Tuning a helical minibinder against a Marinimicrobia protein

The target is a fumarylacetoacetase-like C-terminal domain-containing protein from a Marinimicrobia bacterium.

Target sequence: MEDAYRIQQLITKHKIRKGQKIIGWKLGYTSLAMREQMNVAEPNYGPLLNGMILFSGSSVSKELVQPKVEPEIAVKFGKSLSGSVTFDEIVDAVESAYGALEIVDSVYDSYNFKIQDNTADGSSAAQFVLGPTIEKYSLEKTEVVFLKNGNIVDTCKGSAASGHPLNGIFWLIKSLGEHGSRIEAGQIVITGGLTSAVDIRKGDHIRAILEGSKEVEVYGYE

Starting binder: MNDEAPERILERMLRSLRKRREKVEDPIRRRYLERQIQEMEEVREELREEFRRRRRRRRRRRRRR

Co-folded model of the target and the binder:
Amino acid sequence: MEDAYRIQQLITKHKIRKGQKIIGWKLGYTSLAMREQMNVAEPNYGPLLNGMILFSGSSVSKELVQPKVEPEIAVKFGKSLSGSVTFDEIVDAVESAYGALEIVDSVYDSYNFKIQDNTADGSSAAQFVLGPTIEKYSLEKTEVVFLKNGNIVDTCKGSAASGHPLNGIFWLIKSLGEHGSRIEAGQIVITGGLTSAVDIRKGDHIRAILEGSKEVEVYGYE
Amino acid sequence: MNDEAPERILERMLRSLRKRREKVEDPIRRRYLERQIQEMEEVREELREEFRRRRRRRRRRRRRR
């Protein structure tokens, strides 16, 4: 795993030299069931770069080769976090929470990879859609309905991510610290997929409805 | 879980990107894959340079009394 994060860091440094900027992080493998299925001991993370952000109603990039979409809860930090923190300190550091969609696009054919390969690939992060503000004090209870082309494909609660979306932040702070980084004020963290990801192709419409009425959506292109 | 040599991880990534480029007919997606391959080739050279520097420092340390 350390070799995988070394490759991720080199790729990220290369992109930063080309003018990109880290604006946050995404968590992968936040479900215990998925970790057991994939024989993975812990989550992973990838950087979110400024060219990855979309807003609700956008289309995915037509350059993406095998994109998939999953619903997530995103949090924006108003304070930097590092070292040993309490849960209440993490909550206080969250400026706002959002409904979100992550667009992944693995470099590995048919998403056939080991955790080290996925980690080196930035946990498949390609784009993300930032949606409406949601209540930040009960994130594990946030109800989510996930739809593809008007059909419900799944329903879940925020607890699908690490039991509570902010639980992954403890792991993220520790892991970033081991790799010489931290959560910086102003950064966004996508706290983990809430359902299985679905394919997105030309003509598709993907939505998540949060708290019964708040929507985030993205469209397929080409 | 055992660590792998980072160059082997990068080589698997490059192999996958090249195979996908051969399967993709759409010119926009092919060009995107070509850019990703070029970026990863540049990262591979940076990794190889870093490894060469570590070997030179190790050889200098072994020659010290």
């Amino acid at each position: 795993m350390e070799d995988a994060y070394r490759i991720q860091q080199l790729i990220t440094k290369h992109k930063i030299r080309k003018g990109q900027k880290i604006i946050g992080w995404k968590l992968g493998y936040t479900s215990l069931a998925m970790r057991e299925q994939m024989n993975v001991a812990e989550p992973n993370y990838g950087p979110l770069l400024n060219g990855m952000i979309l807003f609700s109603g956008s289309s995915v990039s037509k350059e993406l080769v095998q994109p998939k979409v999953e619903p997530e809860i995103a949090v924006k930090f108003g304070k930097s976090l590092s070292g040993s923190v309490t849960f209440d300190e993490i909550v206080d550091a969250v400026e706002s929470a959002y409904g979100a969609l992550e667009i992944v696009d693995s470099v590995y054919d048919s998403y056939n990879f080991k955790i080290q390969d996925n980690t080196a690939d930035g946990s498949s992060a390609a784009q993300f859609v930032l949606g409406p503000t949601i209540e930040k004090y009960s994130l594990e209870k946030t109800e989510v309905v996930f739809l593809k082309n008007g059909n419900i494909v799944d329903t879940c609660k925020g607890s699908a991510a690490s039991g509570h979306p902010l639980n992954g932040i403890f792991w993220l702070i520790k892991s970033l610290g081991e790799h010489g980084s931290r959560i910086e004020a102003g950064q966004i963290v996508i706290t983990g997929g809430l359902t299985s990801a679905v394919d997105i192709r030309k003509g598709d419409h993907i939505r998540a409805i949060l708290e019964g009425s708040k929507e985030v959506e993205v469209y397929g292109y080409e | 879980m055992n660590d792998e040599a980072p160059e082997r991880i990068l080589e698997r990534m490059l192999r996958s990107l090249r195979k996908r480029r051969e399967k993709v007919e759409d010119p926009i997606r092919r060009r995107y894959l070509e850019r990703q391959i070029q970026e990863m080739e540049e990262v591979r050279e940076e990794l190889r340079e870093e490894f060469r520097r570590r070997r030179r420092r190790r050889r200098r340390r072994r020659r010290r009394r």

The 65-residue binder sits on the target with two helices. The first runs from the target's Asp3 and Ile7 toward its loop around Val107 and Tyr108. The second touches the target's Lys62 to Val65 loop, then follows the helix bearing Leu10, Ile11 and His14. All structures and binding changes here are computed, not measured. Each candidate adds swaps to the working design, meaning the best binder so far, and is compared with it.

1. A5E+Q38K. Binder Ala5 grazes the target's Asp3, and Gln38 has no lasting contact. All told, this variant is predicted to bind about the same. Glu5 rests against Asp3 and Lys38 finds no partner, so both positions look peripheral.

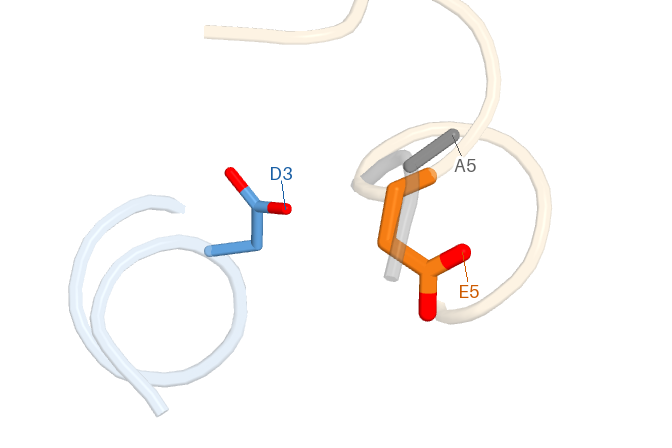
A5E beside the target's Asp3, with the old side chain gray, the new one orange and target residues blue. Dashes in these pictures mark polar contacts in a single prediction; a bond that most other predictions lack is treated as absent in the text.

2. M1H+E42D. Binder Met1 is free of the target, while Glu42 hydrogen-bonds to the target's His14 and forms a salt bridge with Lys18. With these swaps, the complex is expected to form about as readily. His1 stays free, and the shorter Asp42 only leans on His14, suggesting that those polar links contribute little.

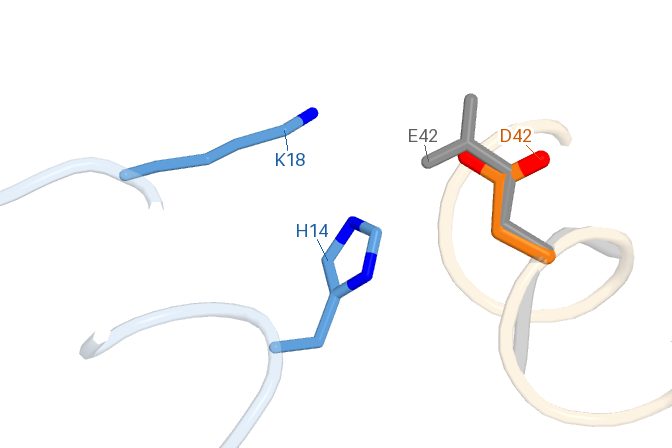
E42D with the target's His14 and Lys18.

3. S16F+E42L. Binder Ser16 hydrogen-bonds to the target's backbone at Val107 and Asp109 and touches Tyr108, while Glu42 meets His14 and Lys18. In the model, this variant engages the target less strongly than the working design. Phe16 keeps only Tyr108, and Leu42 only His14. Since Asp42 shed the same links harmlessly, the likelier cause is a bulky ring replacing a small hydroxyl next to the target's backbone.

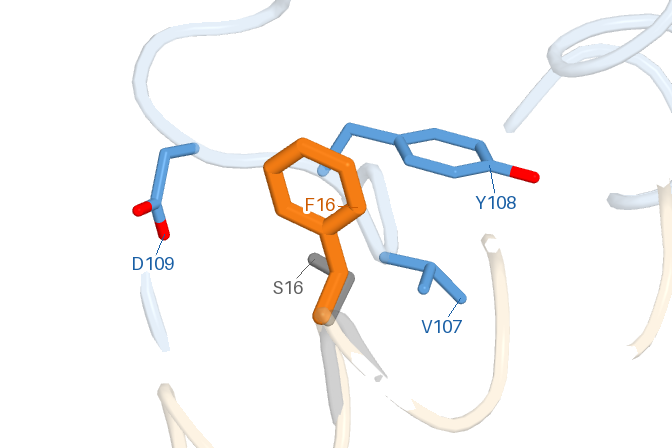
S16F with the target's Val107, Tyr108 and Asp109.

4. M1Q+L17I. Binder Met1 has no steady partner, and Leu17 lies against the target's Val107. For predicted binding, the pair is neutral. Gln1 is also unengaged, and Ile17 keeps the Val107 contact, as you might expect from a similar hydrophobic side chain.

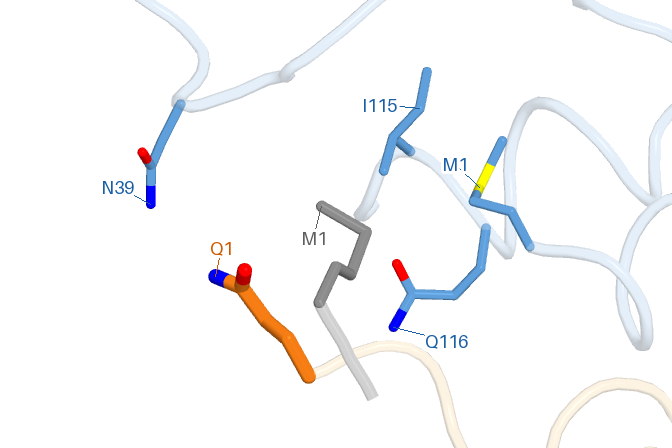
M1Q with the target's Met1, Asn39, Ile115 and Gln116.

5. P6K+E46D. Binder Pro6 sits on the target's Asp3 and Ile7, and Glu46 pairs with its Arg17. Overall, this variant is predicted to bind more strongly, and it becomes the working design. Lys6 keeps both contacts, reaches the target's Arg6 and forms a salt bridge with Asp3, while Asp46 retains Arg17. The binder's Met1, Asn2 and Ile9 also gain contacts. A polar partner for Asp3 plausibly helps, though neither swap is tested alone.

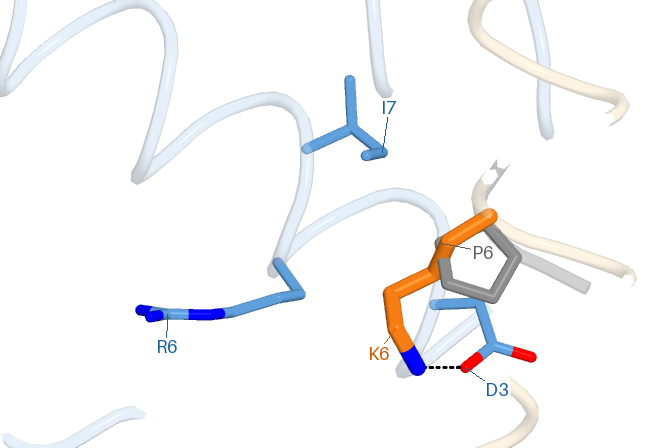
P6K with the target's Asp3, Arg6 and Ile7.

6. L17A+R20A+P27R. Binder Leu17 touches the target's Val107. Arg20 spans Val65, Gln66, Val107 and Asp109 and hydrogen-bonds to the Ser106 backbone, while Pro27 has no partner. The modelled complex forms about as readily after these swaps. Ala17 still reaches Val107, Ala20 hardly does, and Arg27 contacts nothing. Arg20 thus seems less important than its many contacts suggest.

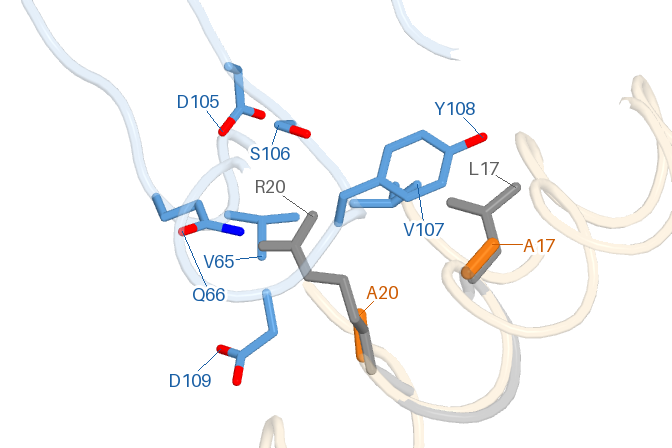
R20A and L17A with the target's Val65, Gln66 and Asp105 through Asp109.

7. R12H+M13W+R29F. Binder Arg12 forms a salt bridge with the target's Asp117, and Met13 nestles among Ile11, Ala120 and Asp121. Arg29 lies along Glu63, Val65 and Tyr221 and hydrogen-bonds to the Leu64 backbone. This variant is computed to engage the target far less strongly, and it adopts a different pose. His12 loses contact, Trp13 moves to Ala4, Ile7, Gln116 and Ala120, and Phe29 lands on Val107, Ser110 and Tyr111. The large rings may not fit the original sites, but the blame can't be divided.

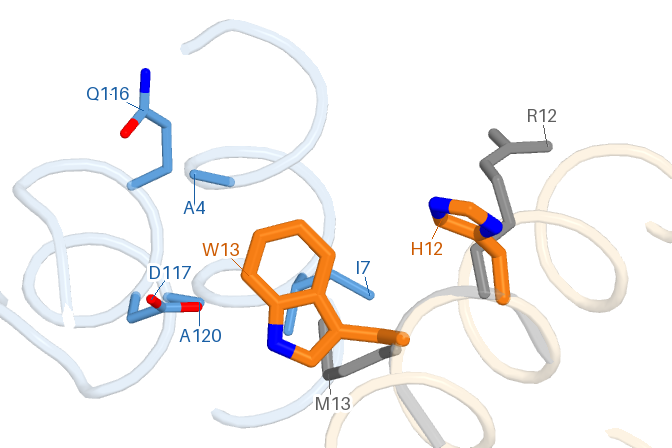
M13W and R12H, with the old binder laid onto the new pose, near the target's Ala4, Ile7, Gln116, Asp117 and Ala120.

8. M1Y+R29K. Binder Met1 now touches the target's Glu2, and Arg29 holds the loop around Leu64. These swaps are neutral for predicted binding. Tyr1 loses contact, while Lys29 hydrogen-bonds to the backbone of Lys62 and Leu64 and still touches Val65. Another long, flexible, positive side chain apparently does the same job.

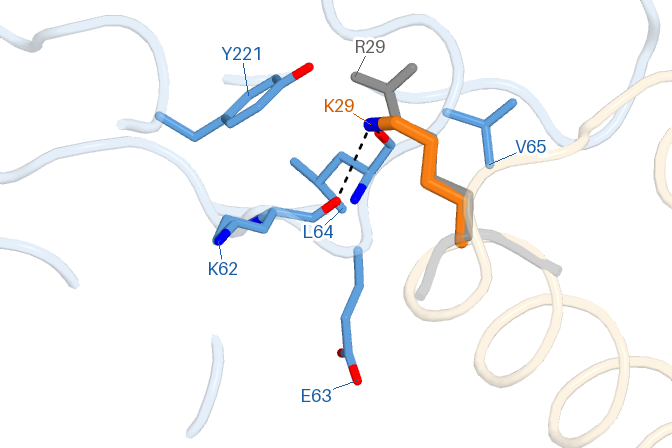
R29K with the target's Lys62 through Val65 and Tyr221.

9. R12M+M13Q. Binder Arg12 pairs with the target's Asp117, and Met13 contacts Ile11, Ala120 and Asp121. All told, the variant is predicted to bind far more weakly. Met12 touches Tyr108 and Asp117 but cannot form a salt bridge. Gln13 leaves methionine's site to hydrogen-bond with Tyr108, which apparently doesn't make up for the lost charge pair and hydrophobic packing.

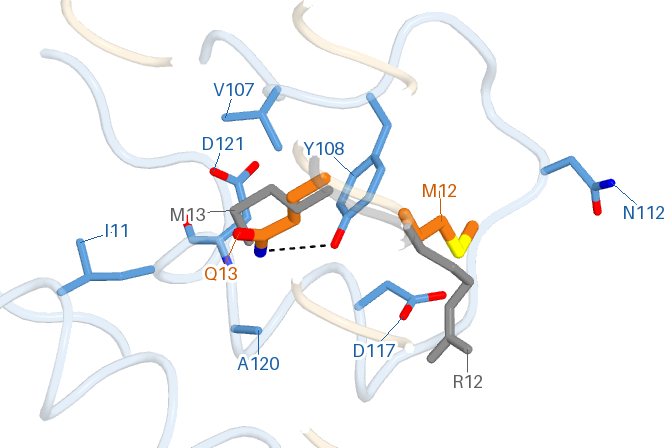
M13Q and R12M amid target residues including Ile11, Tyr108, Asp117, Ala120 and Asp121.

10. K6S+E39M+F51I. Binder Lys6 pairs with the target's Asp3 and touches Arg6 and Ile7. Glu39 touches His14 and pairs with Lys15, and Phe51 has no steady contact. With these swaps, the complex is expected to form more readily, making this the new working design. Ser6 hydrogen-bonds to Asp3 and Arg6, Met39 lies across Ile11, His14 and Lys15, and Ile51 brushes Arg6. The binder's Asp3 also gains a salt bridge with the target's Arg6. Both these polar links and the added cover over Ile11 could contribute.

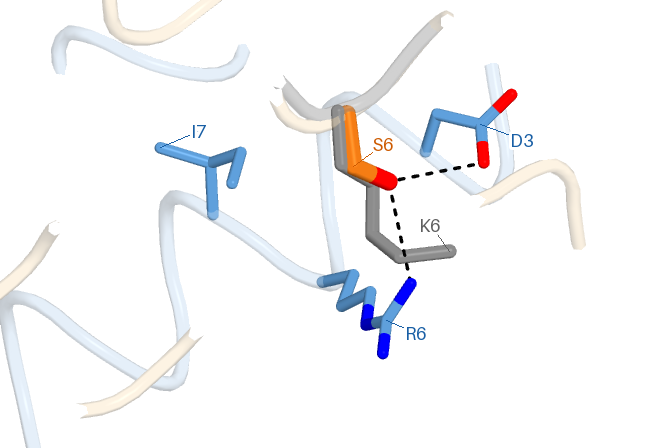
K6S with the target's Asp3, Arg6 and Ile7.

11. M1Y+A5E. Binder Met1 now rests on the target's Arg6, and Ala5 on its Asp3. In the model, the variant engages the target about as strongly as the working design. Tyr1 adds Glu2 and Glu5 keeps Asp3, again suggesting a tolerant edge of the interface.

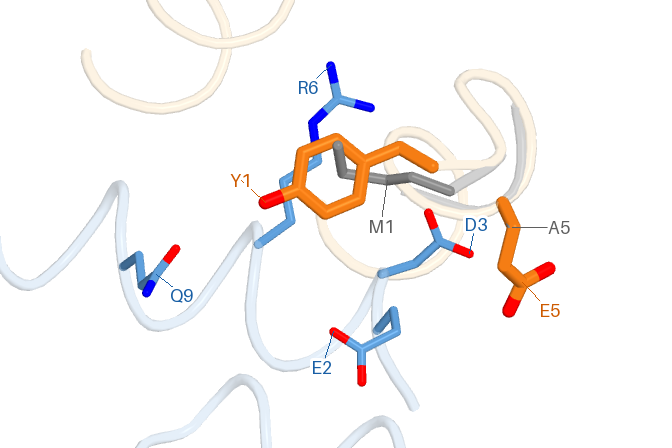
M1Y and A5E with the target's Glu2, Asp3, Arg6 and Gln9.

12. I9V+L10M+M13A. Binder Ile9 covers the target's Asp3, Ala4 and Ile7, Leu10 touches Ile7, and Met13 reaches Ile11, Tyr108, Ala120 and Asp121. For predicted binding, this set is detrimental. Val9 and Met10 touch only Ile7, and Ala13 just grazes Tyr108. The smaller side chains at 9 and 13 probably leave the surface underfilled.

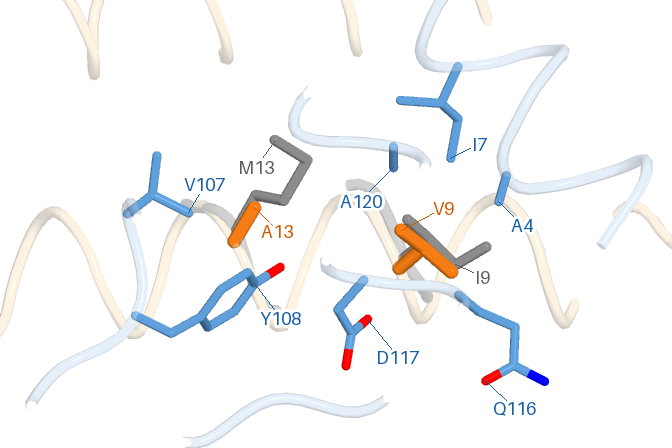
I9V and M13A with target residues including Ala4, Ile7, Tyr108 and Ala120.

13. M1Y+Y32F. Binder Met1 touches the target's Arg6, and Tyr32 lies on Glu63. Overall, predicted binding is no different. Tyr1 again adds Glu2, and Phe32 keeps Glu63, so the hydroxyl at 32 looks dispensable.

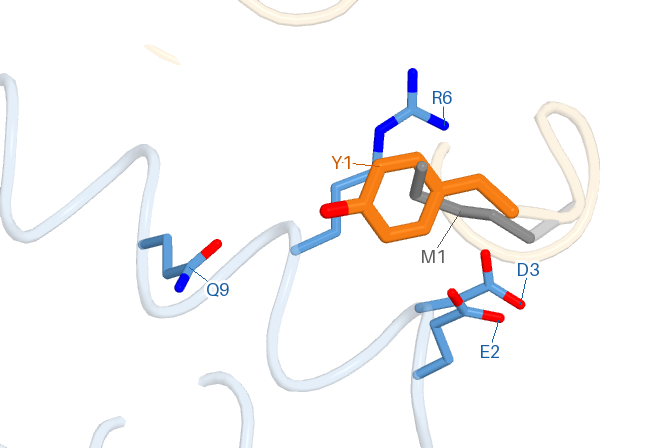
M1Y with the target's Glu2, Asp3, Arg6 and Gln9.

14. R20Q+R35F. Binder Arg20 has its broad contacts, now including a salt bridge with the target's Asp105, and Arg35 pairs with Glu63. The modelled complex forms about as readily after these swaps. Gln20 hydrogen-bonds to Gln66 and the Val107 backbone, and Phe35 loses contact. Neither salt bridge seems essential, although a new one between binder Lys19 and the target's Asp109 may compensate.

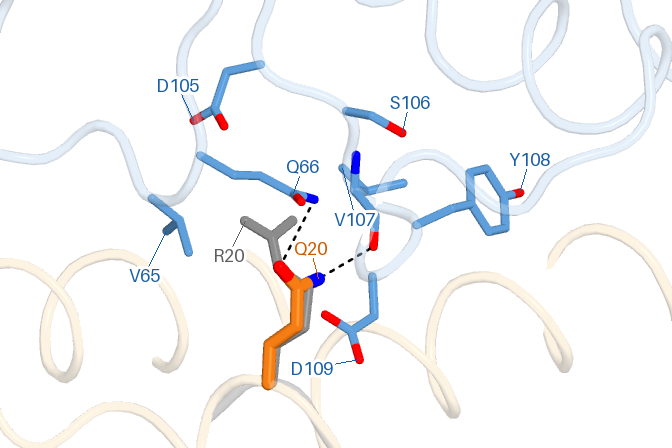
R20Q with the target's Val65, Gln66 and Asp105 through Asp109.

15. L17S+R29W+M40V. Binder Leu17 touches the target's Val107, Arg29 holds Glu63, Leu64 and Val65, and Met40 sits on Ile11. This variant is computed to engage the target far less strongly. Ser17 scarcely reaches Val107, Trp29 shifts to Tyr221 and the Lys62 backbone, and Val40 loses contact. Since alanine is tolerated at 17, the bulky Trp29 and the short Val40 are the stronger suspects, though serine's polarity could matter too.

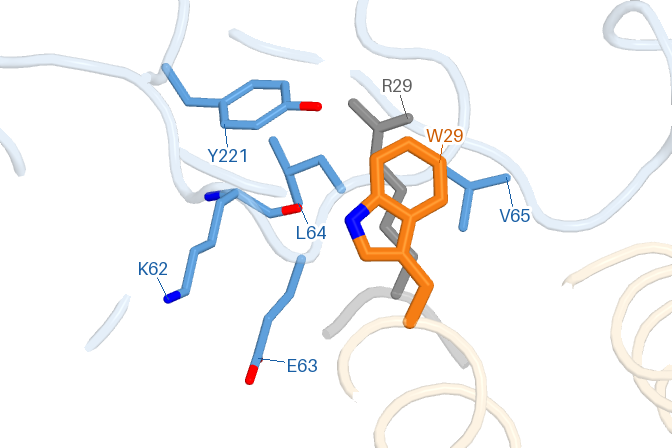
R29W with the target's Lys62 through Val65 and Tyr221.

The best design is candidate 10, which carries P6S+E39M+E46D+F51I relative to the start. It is predicted to bind better than the start, with a confidently modelled interface.

Final binder: MNDEASERILERMLRSLRKRREKVEDPIRRRYLERQIQMMEEVREDLREEIRRRRRRRRRRRRRR

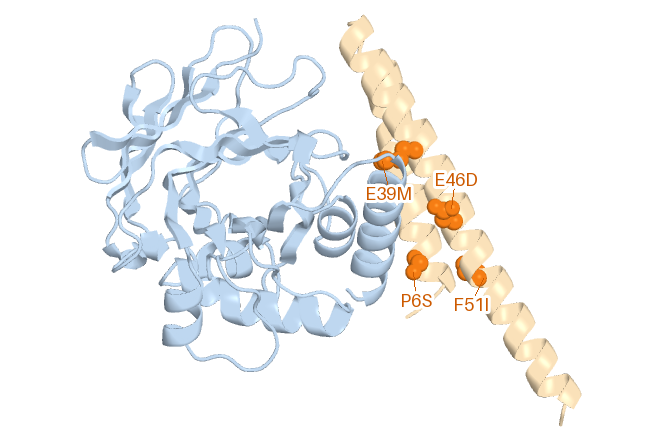
The final complex, with the target pale blue, the binder pale orange and side chains that differ from the start as orange spheres.

So what does this target want? Every candidate combines swaps, so assignments to single positions remain inferences. The predictions favor hydrophobic cover over the target's Ile7 and Ile11, supplied by binder Ile9, Leu10, Met13, Met39 and Met40. They also favor keeping Arg12 opposite the target's Asp117, although it is only ever changed alongside Met13. The preferred designs have a polar side chain at binder position 6 to engage the target's Asp3, a small serine at 16, and arginine or lysine at 29 to reach the backbone around the target's Leu64.

Binder positions 1, 5, 20, 27, 35 and 38 appear forgiving, and extra contacts there bring no predicted gain. The predictions argue against aromatic rings at 13, 16 or 29, a polar residue at 13, and shorter side chains at 9, 13 or 40.